# Mutating a nanobody against a Roseobacteraceae response regulatory domain

The target, a response regulatory domain-containing protein from Roseobacteraceae: MSRRRAVMILEDEVLVAFDLAGIVEDEGCEVVGPYHDVPEALAALEDCVPDLAILDVNLGSNTSEPVAQKLETMKVPFAFVTGYSSGKAKVPARFPEAPCLPKPVQPREIVRLMRDELERSDSDG

The starting nanobody (VHH): DVQLQASGGGSVQAGGSLRLSCVASQNLSSFLFTGWYRQVPGSQRERVALIYGDRAYYAGSVEGRFTISRDNAKNSIYLQMNNLKPEDSAVYYCRAWEGRSYWGQGTQVTVSS

Structure prediction before any mutation:
């Protein structure tokens, strides 16, 4: 492989963040982050363009939507992970086409999401 | 580049104890994340115990029986495993994070009933 795919992780829960990082690395991808808040993630996007981003919807008192908006303008695919479980996972209304997985996230579902999204990308990075 | 060398595994009867060690090739004091994972063939790797900052976290299945510790002077991470059960049998891997994961080669723990 001439270049590893880079996957950004934005997740404020430490255990979840590093579990996701392990899954990303097991798929042969590099981790950008993990980042735990919006300012860190936005600062990182000034210096790099990931191939995919995995975003927790809620980051405590804030949401990840500002990062999703930035990624959209950069044409970087992204997916949400949500702790909201009132019957089903809810995609933020502003990003209806973004994939969304409910917590607790099954590793196989993350792997499938990564493969699907990275295969759909026309950009090498 | 960080190298991690795991050791201390072996065979033990149920109720016994083992102490795993993981020695790093460089100073671990700058690493905010270090820990132990385990894997049974055919299953996903699972989190056992980790240190992030000043706090230790444990899987529910090992809480109260296992203790993770770090000795920065020896560049080492330890897992003290007491009251071992057959379901604790697995390959145990140490992990450290500095920009990426660094993994030890694993050490086998086998607990017989």
């Amino acid at each position: 492989m001439s270049r590893r795919r880079a996957v950004m992780i934005l997740e404020d829960e430490v255990l979840v963040a590093f579990d996701l990082a392990g899954i990303v690395e097991d798929e042969g991808c590099e981790v950008v982050g993990p980042y735990h808040d919006v300012p860190e993630a936005l600062a990182a996007l000034e210096d790099c363009v990931p191939d995919l981003a995995i975003l927790d919807v809620n980051l405590g008192s804030n949401t990840s939507e500002p990062v999703a908006q930035k990624l959209e303008t950069m044409k970087v695919p992204f997916a949400f992970v949500t702790g909201y479980s009132s019957g089903k996972a809810k995609v933020p209304a502003r990003f209806p086409e973004a994939p969304c997985l409910p917590k607790p996230v099954q590793p196989r579902e993350i792997v499938r999401l990564m493969r699907d999204e990275l295969e759909r990308s026309d950009s090498d990075g | 580049d960080v190298q991690l060398q795991a050791s201390g595994g072996g065979s033990v009867q149920a109720g016994g104890s083992l102490r795993l060690s993981c020695v790093a090739s460089q100073n671990l004091s700058s690493f905010l994340f270090t820990g132990w994972y385990r894997q049974v063939p055919g299953s996903q790797r699972e989190r056992v115990a980790l240190i992030y900052g000043d706090r230790a976290y444990y899987a529910g299945s090992v809480e109260g029986r296992f203790t993770i510790s770090r000795d920065n002077a020896k560049n080492s991470i330890y897992l003290q495993m007491n009251n071992l059960k057959p379901e604790d049998s697995a390959v145990y891997y140490c992990r450290a994070w500095e920009g990426r994961s660094y993994w030890g080669q694993g050490t086998q723990v086998t607990v017989s009933s």

The site is mostly helical. There the target presents hydrophobic V14, L15, F18 and A21, small G22, and acidic D19, E25 and D26, alongside V31 on a strand and G33, P34 and H36 in loops. Residues are numbered sequentially along each chain, without an antibody numbering scheme.

All structures and changes in binding described here come from computation, and none from measurement. Every mutation is in the nanobody, and each trial is built on and compared with the incumbent, the best design so far.

## Trial 1: F33W/Y57F/S101G

F33 in CDR1 rests against target F18, Y57 in CDR2 meets target L15, and S101 in CDR3 hydrogen-bonds to target E25 through both backbone and side chain. What follows from enlarging the first and removing the hydroxyls of the other two?

Predicted affinity decreases sharply, and the nanobody can no longer be placed reliably. Glycine cannot make serine's side-chain bond, and tryptophan may crowd the interface, but the three effects cannot be separated. The starting design remains the incumbent.

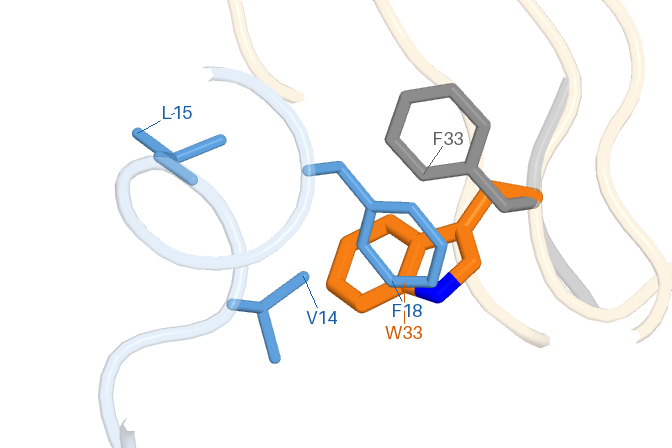
F33W on the earlier design's pose, with the old side chain gray, the new one orange, and target V14, L15 and F18 blue. These views use one predicted model apiece and draw its polar contacts as dashes; some don't hold up in repeat predictions, and the text doesn't count them.

## Trial 2: F33L/S101P

What happens if leucine replaces the F33 ring beside target F18, while proline replaces S101 at target E25?

The pair brings a large decrease in predicted affinity and is dropped. No dependable binding arrangement emerges. Proline has neither a hydroxyl nor a backbone NH to offer the carboxylate, and leucine lacks a flat aromatic face, so either could be responsible.

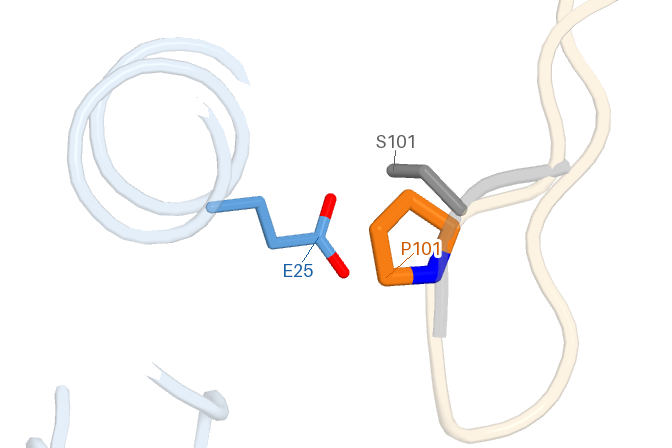
S101P laid onto the earlier design's pose, with target E25.

## Trial 3: F33V/S101Y

Valine is smaller still at position 33, and tyrosine carries a hydroxyl, as S101 does. How do they fare against target F18 and E25?

Predicted affinity again decreases steeply, leaving the docking uncertain and the incumbent unchanged. Valine may fall short of target F18, while tyrosine holds its hydroxyl much farther from the backbone than serine does.

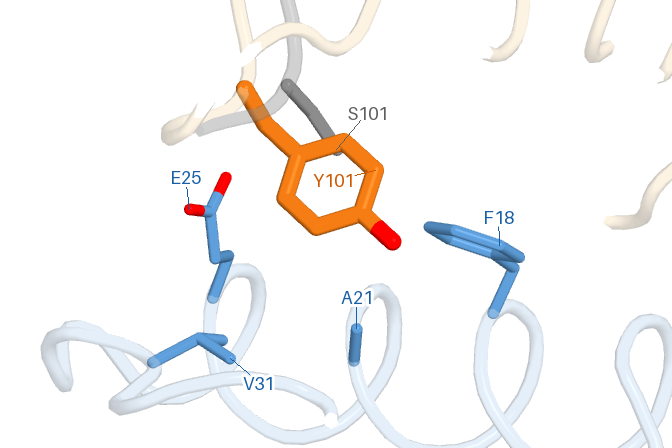
S101Y with target F18, A21, E25 and V31.

## Trial 4: Y52W

Y52 in CDR2 lies against target V14 and F18. What does a larger aromatic side chain do here?

This mutation alone greatly decreases predicted affinity and is discarded. Without a trustworthy model of the complex, the cause is an inference: the fused rings of tryptophan may not fit the space that tyrosine occupies.

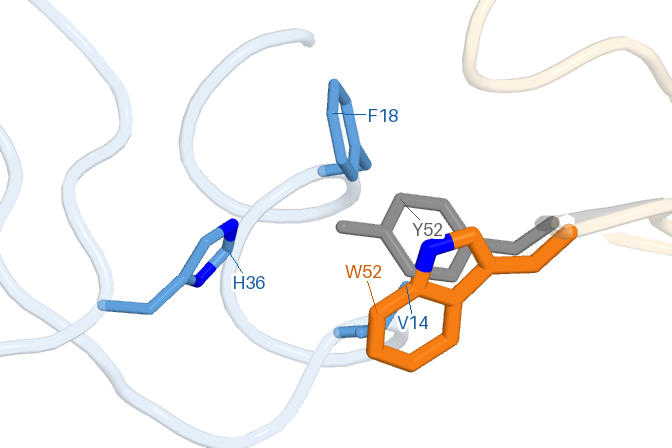
Y52W laid onto the earlier design's pose, with target V14, F18 and H36.

## Trial 5: R95V

R95 in CDR3 touches target F18 and hydrogen-bonds to its backbone. How does a short hydrophobic residue compare?

With valine, predicted affinity decreases heavily and the binding position becomes unclear, so R95 stays. Valine has no side-chain donor and little reach, which suggests that arginine's long, polar-tipped side chain helps anchor the nanobody.

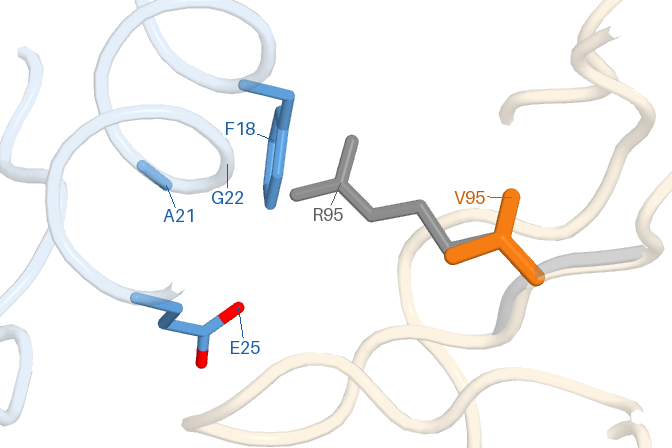
R95V laid onto the earlier design's pose, with target F18, A21, G22 and E25.

## Trial 6: L32M/T34M/R55K

L32 and T34 flank F33 in CDR1, and R55 sits in CDR2. None touches the target consistently. What comes of two methionines and a lysine at these positions?

Predicted affinity increases, and this variant becomes the incumbent. The new residues also stay off the target. Elsewhere, framework Q44 loses contact with target P107, and R95 keeps its hydrogen bond but no longer nestles against target F18. The contacts do not explain the gain. Better support for the loops is possible, though no single mutation can be credited.

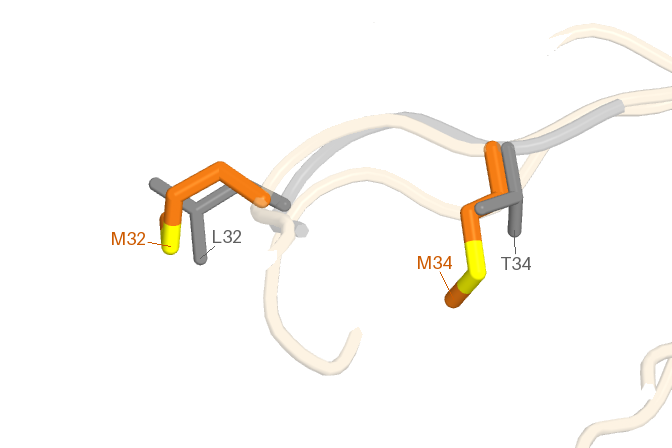
L32M and T34M, with no target residue close enough to draw.

## Trial 7: M34V/G53S/W97R

M34 and CDR2's G53 make no lasting target contact, whereas W97 in CDR3 spans target F18, A21, E25, V31 and P34. What is the effect of valine, serine and arginine in their places?

A large decrease in predicted affinity follows, with no well-defined complex, and the mutations are set aside. Losing the broad tryptophan surface is the obvious suspect, although the other two changes could disturb the loops.

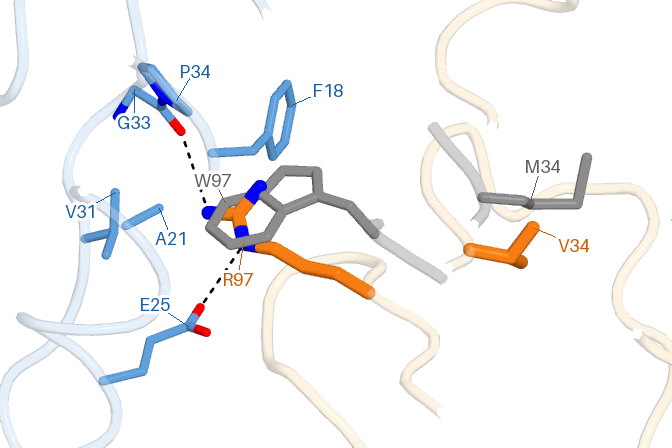
W97R and M34V with target F18, A21, E25, V31, G33 and P34.

## Trial 8: F33R/Y52F

F33 touches target F18. In the incumbent, Y52 covers target V14 and F18 and also hydrogen-bonds to target H36. What if the first gains a charge and the second loses its hydroxyl?

The incumbent holds, because predicted affinity decreases drastically and the variant finds no reliable placement. Arginine would put a charge against a hydrophobic patch, and phenylalanine cannot make the bond to target H36. Both may contribute.

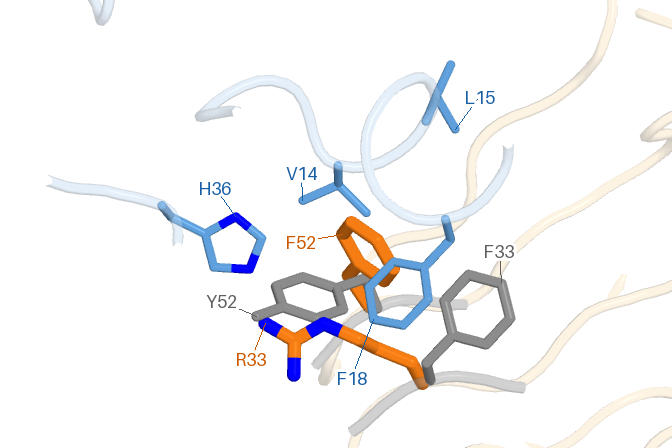
Y52F and F33R laid onto the earlier design's pose, with target V14, L15, F18 and H36.

## Trial 9: L50F/Y57W/W97M

L50 and Y57 in CDR2 both meet target L15, while W97 covers the patch from target F18 to P34. What results from enlarging the first two and slimming the third?

Predicted affinity decreases by a wide margin, the docking is unresolved, and nothing is kept. Two bulkier rings may compete for room around target L15, and flexible methionine probably covers less than tryptophan does.

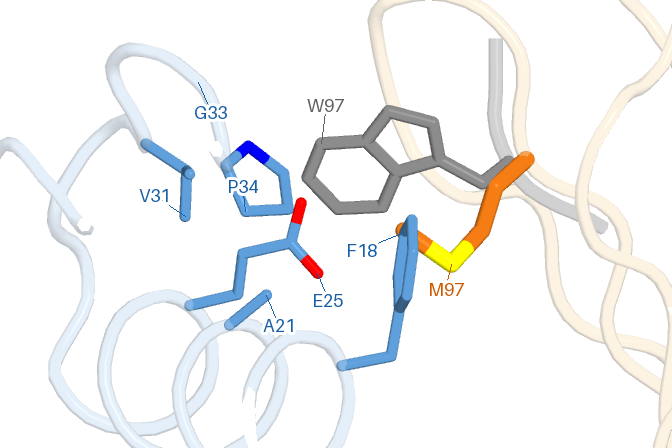
W97M laid onto the earlier design's pose, with target F18, A21, E25, V31, G33 and P34.

## Trial 10: F33L/Y52Q

F33 and Y52 both contact target F18, and Y52 also reaches target V14 and H36. How does the design respond to leucine and glutamine?

It shows a severe decrease in predicted affinity and is not carried forward. The modelled complex is unreliable. Glutamine can form hydrogen bonds, but the pair removes two rings from around target F18, probably leaving it poorly covered.

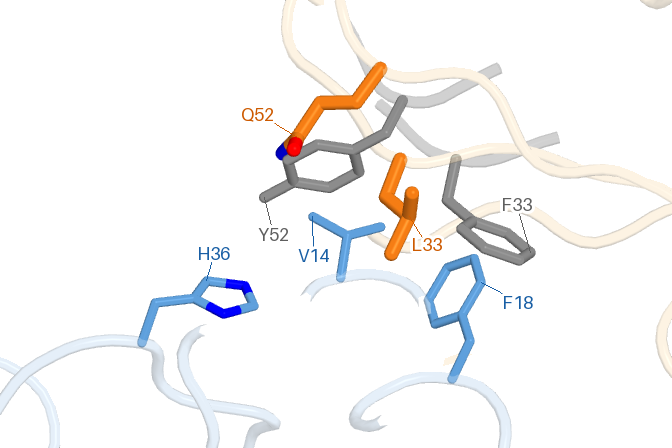
Y52Q and F33L with target V14, F18 and H36.

## Trial 11: F33W/Y57D/R100P

F33 adjoins target F18, Y57 lies against target L15, and R100 in CDR3 only grazes target E25. What do tryptophan, aspartate and proline do together?

They strongly decrease predicted affinity, and the incumbent stands. No clear binding mode remains. Aspartate is a poor partner for leucine, especially on an acidic target surface, but crowding at position 33 or a proline-distorted CDR3 could also matter.

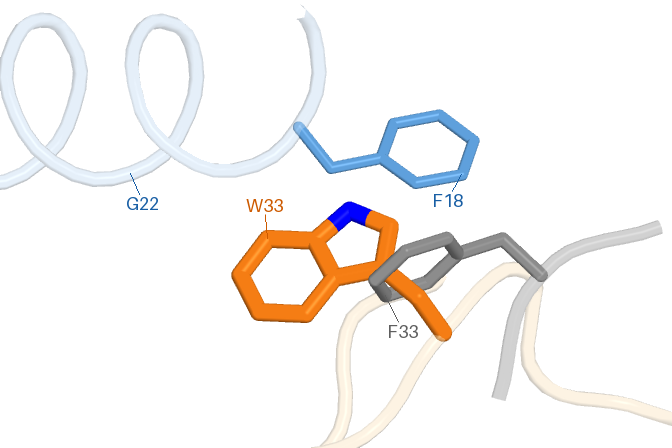
F33W with target F18 and G22.

## Trial 12: F33Y

Tyrosine keeps the ring that F33 sets against target F18 and adds a hydroxyl. Which way does predicted affinity move?

It decreases, though less drastically than in the earlier trials at this position, and F33 is retained. Y33 contacts target V14, F18, P34 and H36 and hydrogen-bonds to H36. Binder L50 and R95 gain contact with target F18, while Y52 loses it. The hydroxyl may shift the ring and disturb its neighbor's fit. A richer set of contacts need not mean higher predicted affinity.

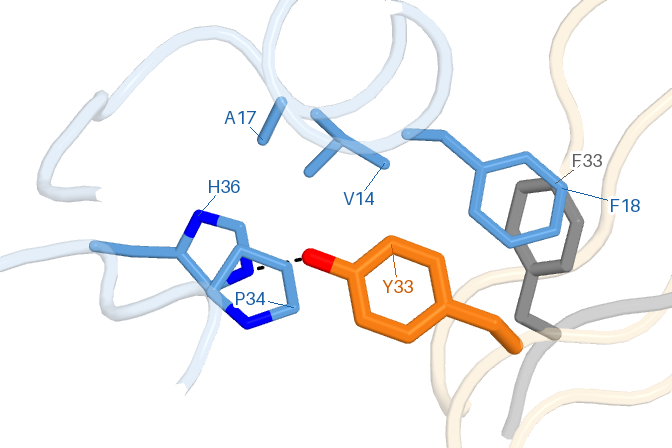
F33Y with target V14, A17, F18, P34 and H36.

## Trial 13: L50I

L50 touches target L15. Isoleucine has the same size but branches closer to the backbone, so what difference does it make?

The swap increases predicted affinity and joins the incumbent, alongside L32M/T34M/R55K. I50 still meets target L15, so no new partner accounts for the gain. Its shape may fit that leucine more snugly, or its branching may suit the local backbone.

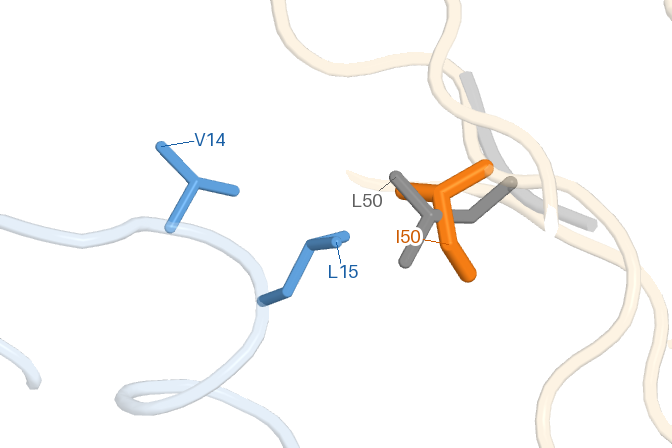
L50I with target V14 and L15.

## Trial 14: R95K/S101P

R95 hydrogen-bonds to the backbone of target F18, and S101 to target E25. How does the combination of lysine and proline perform?

Predicted affinity decreases dramatically, with no settled position on the target, and both mutations are rejected. Lysine preserves the charge but lacks arginine's reach and flat array of donors. Because proline also removes the donors to target E25, this trial cannot show whether lysine alone is tolerated.

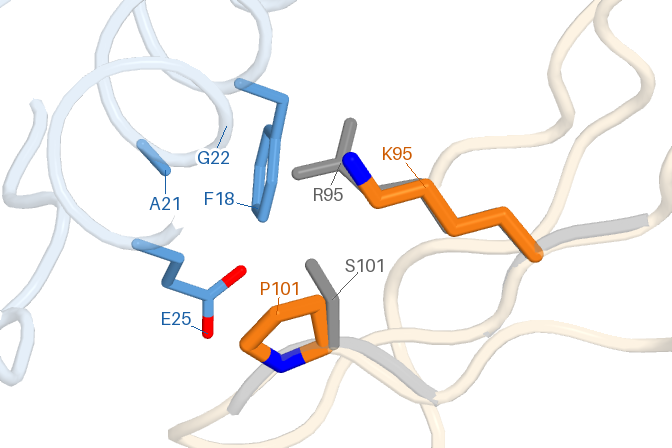
R95K and S101P laid onto the earlier design's pose, with target F18, A21, G22 and E25.

## Trial 15: S29N

S29 in CDR1 has no persistent contact with the target. What does asparagine change?

Predicted affinity stays about the same, and the incumbent keeps serine. N29 does not engage the target either, consistent with one small polar residue replacing another outside the interface.

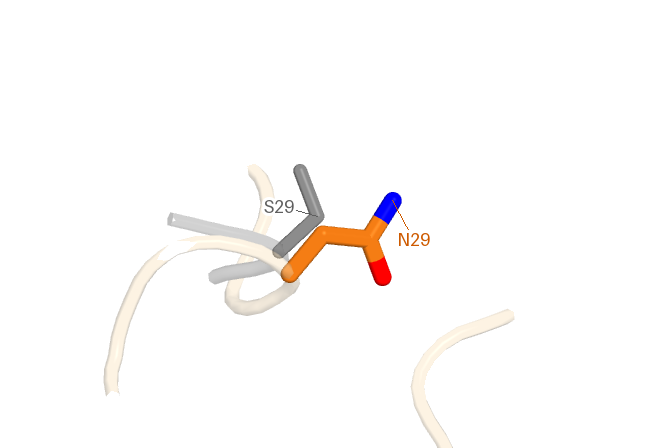
S29N, with no target residue near enough to show.

## Trial 16: E98L

E98 follows W97 in CDR3 but does not steadily touch the target. What happens when its negative charge gives way to leucine?

There is little change in predicted affinity, and the mutation is not adopted here. L98 also stays clear of the target. Removing an acid might seem useful against an acidic site, but this one is perhaps too far away to matter.

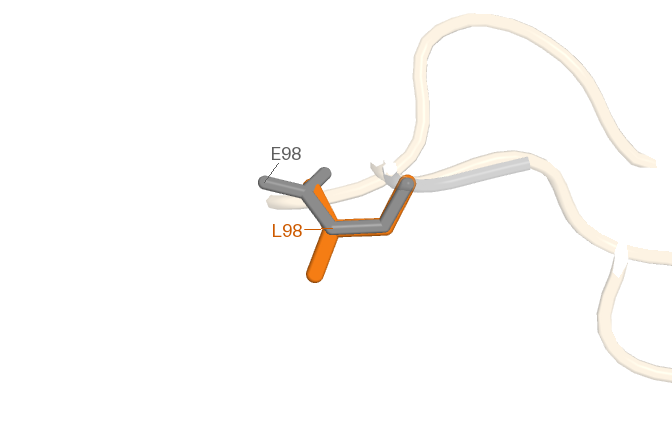
E98L, with no target residue within drawing range.

## Trial 17: W97R

W97 contacts target F18, A21, E25, V31 and P34. Arginine could in principle pair with target E25, so how does it do as the only mutation?

Predicted affinity decreases enormously, the complex loses definition, and W97 stays. This mutation is therefore enough by itself to cause a loss like that in trial 7. The patch is mostly nonpolar, and a possible salt bridge apparently cannot replace a broad ring system.

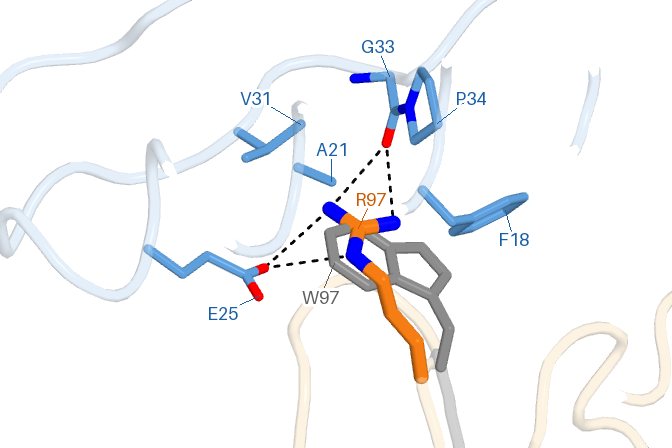
W97R with target F18, A21, E25, V31, G33 and P34.

## Trial 18: A56I/E98L

Neither A56 in CDR2 nor E98 in CDR3 maintains a target contact. What is the result of placing larger hydrophobic surfaces at both?

An increase in predicted affinity makes this the new incumbent. Both new residues remain off the target, so the contacts offer no explanation. E98L alone made little difference on the same background, which points to A56I or to the combination. Isoleucine might steady CDR2 next to Y57, but it is not tested alone.

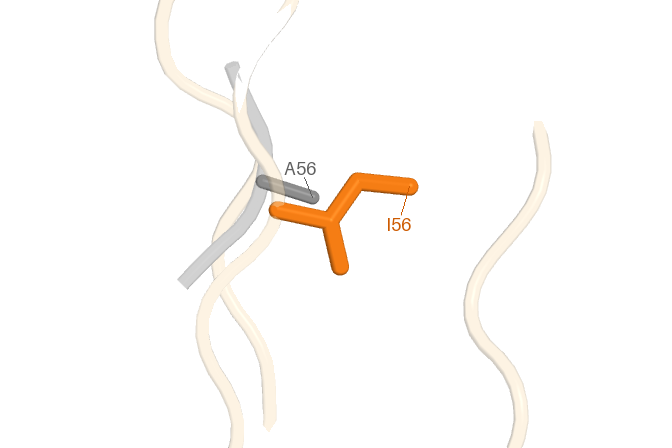
A56I, with no target residue close enough to appear.

## Trial 19: F33L/Y57N

F33 now touches target V14 as well as F18, and Y57 still meets target L15. How do leucine and asparagine fare on this background?

They produce a major decrease in predicted affinity and leave the placement in doubt, so the incumbent is unchanged. Both rings give way to smaller side chains, one of them polar, which probably weakens coverage of the hydrophobic helix face.

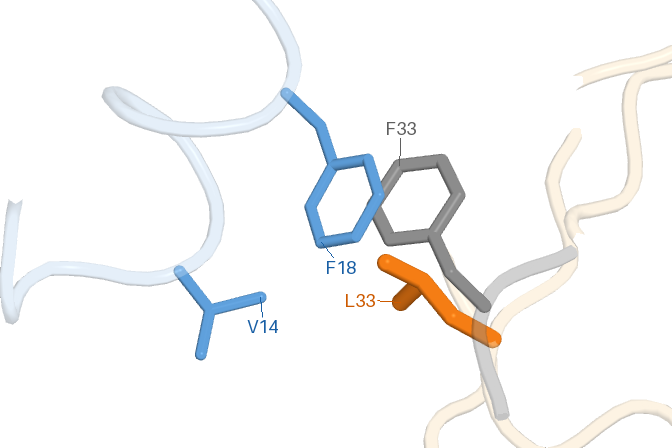
F33L laid onto the earlier design's pose, with target V14 and F18.

## The resulting design

The best design overall, from trial 18, carries L32M/T34M/L50I/R55K/A56I/E98L: DVQLQASGGGSVQAGGSLRLSCVASQNLSSFMFMGWYRQVPGSQRERVAIIYGDKIYYAGSVEGRFTISRDNAKNSIYLQMNNLKPEDSAVYYCRAWLGRSYWGQGTQVTVSS

Its predicted affinity is far higher than that of the starting nanobody, and its interface is modelled with confidence. Of the six mutated positions, only 50 consistently touches the target.

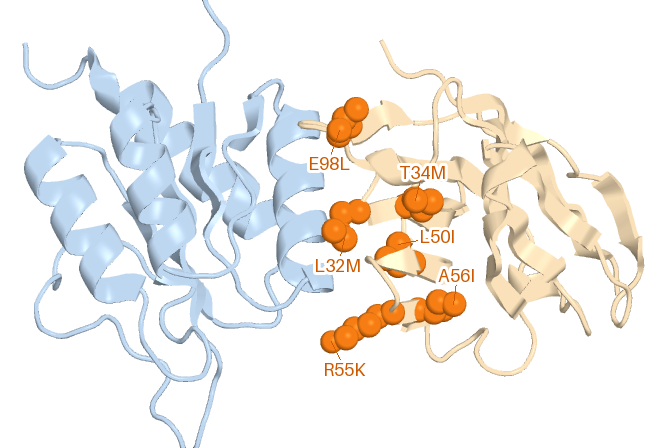
The whole final complex, with the target pale blue, the nanobody pale orange, and the side chains that differ from the start as orange spheres.

## What this target wants from a binder

The predictions favor closely fitted hydrophobic cover for target V14, L15 and F18. On the binder, that means phenylalanine at 33, tyrosine at 52 with its hydrogen bond to target H36, and isoleucine at 50 beside target L15. Tryptophan at 97 extends the cover from target F18 across A21, E25, V31 and P34. Y57 also lies against target L15, though it is only ever changed alongside other residues.

Polar contacts surround this core. Binder R95 touches target F18 and bonds to its backbone, and S101 bonds to target E25 through backbone and hydroxyl, although its role is never isolated. Framework R45 and R47 form salt bridges with target D26 and D19 respectively, and R47 also touches target L15. Neither arginine is varied.

The models argue most directly against added bulk at 52, a hydroxyl on the ring at 33, a short nonpolar residue at 95, and a charge in place of the rings at 97. Every combination that replaces binder F33, Y57 or S101 also sharply decreases predicted affinity. The predictions favor keeping these contacts intact, refining shape conservatively as with L50I, and exploring neighboring positions that do not touch the target.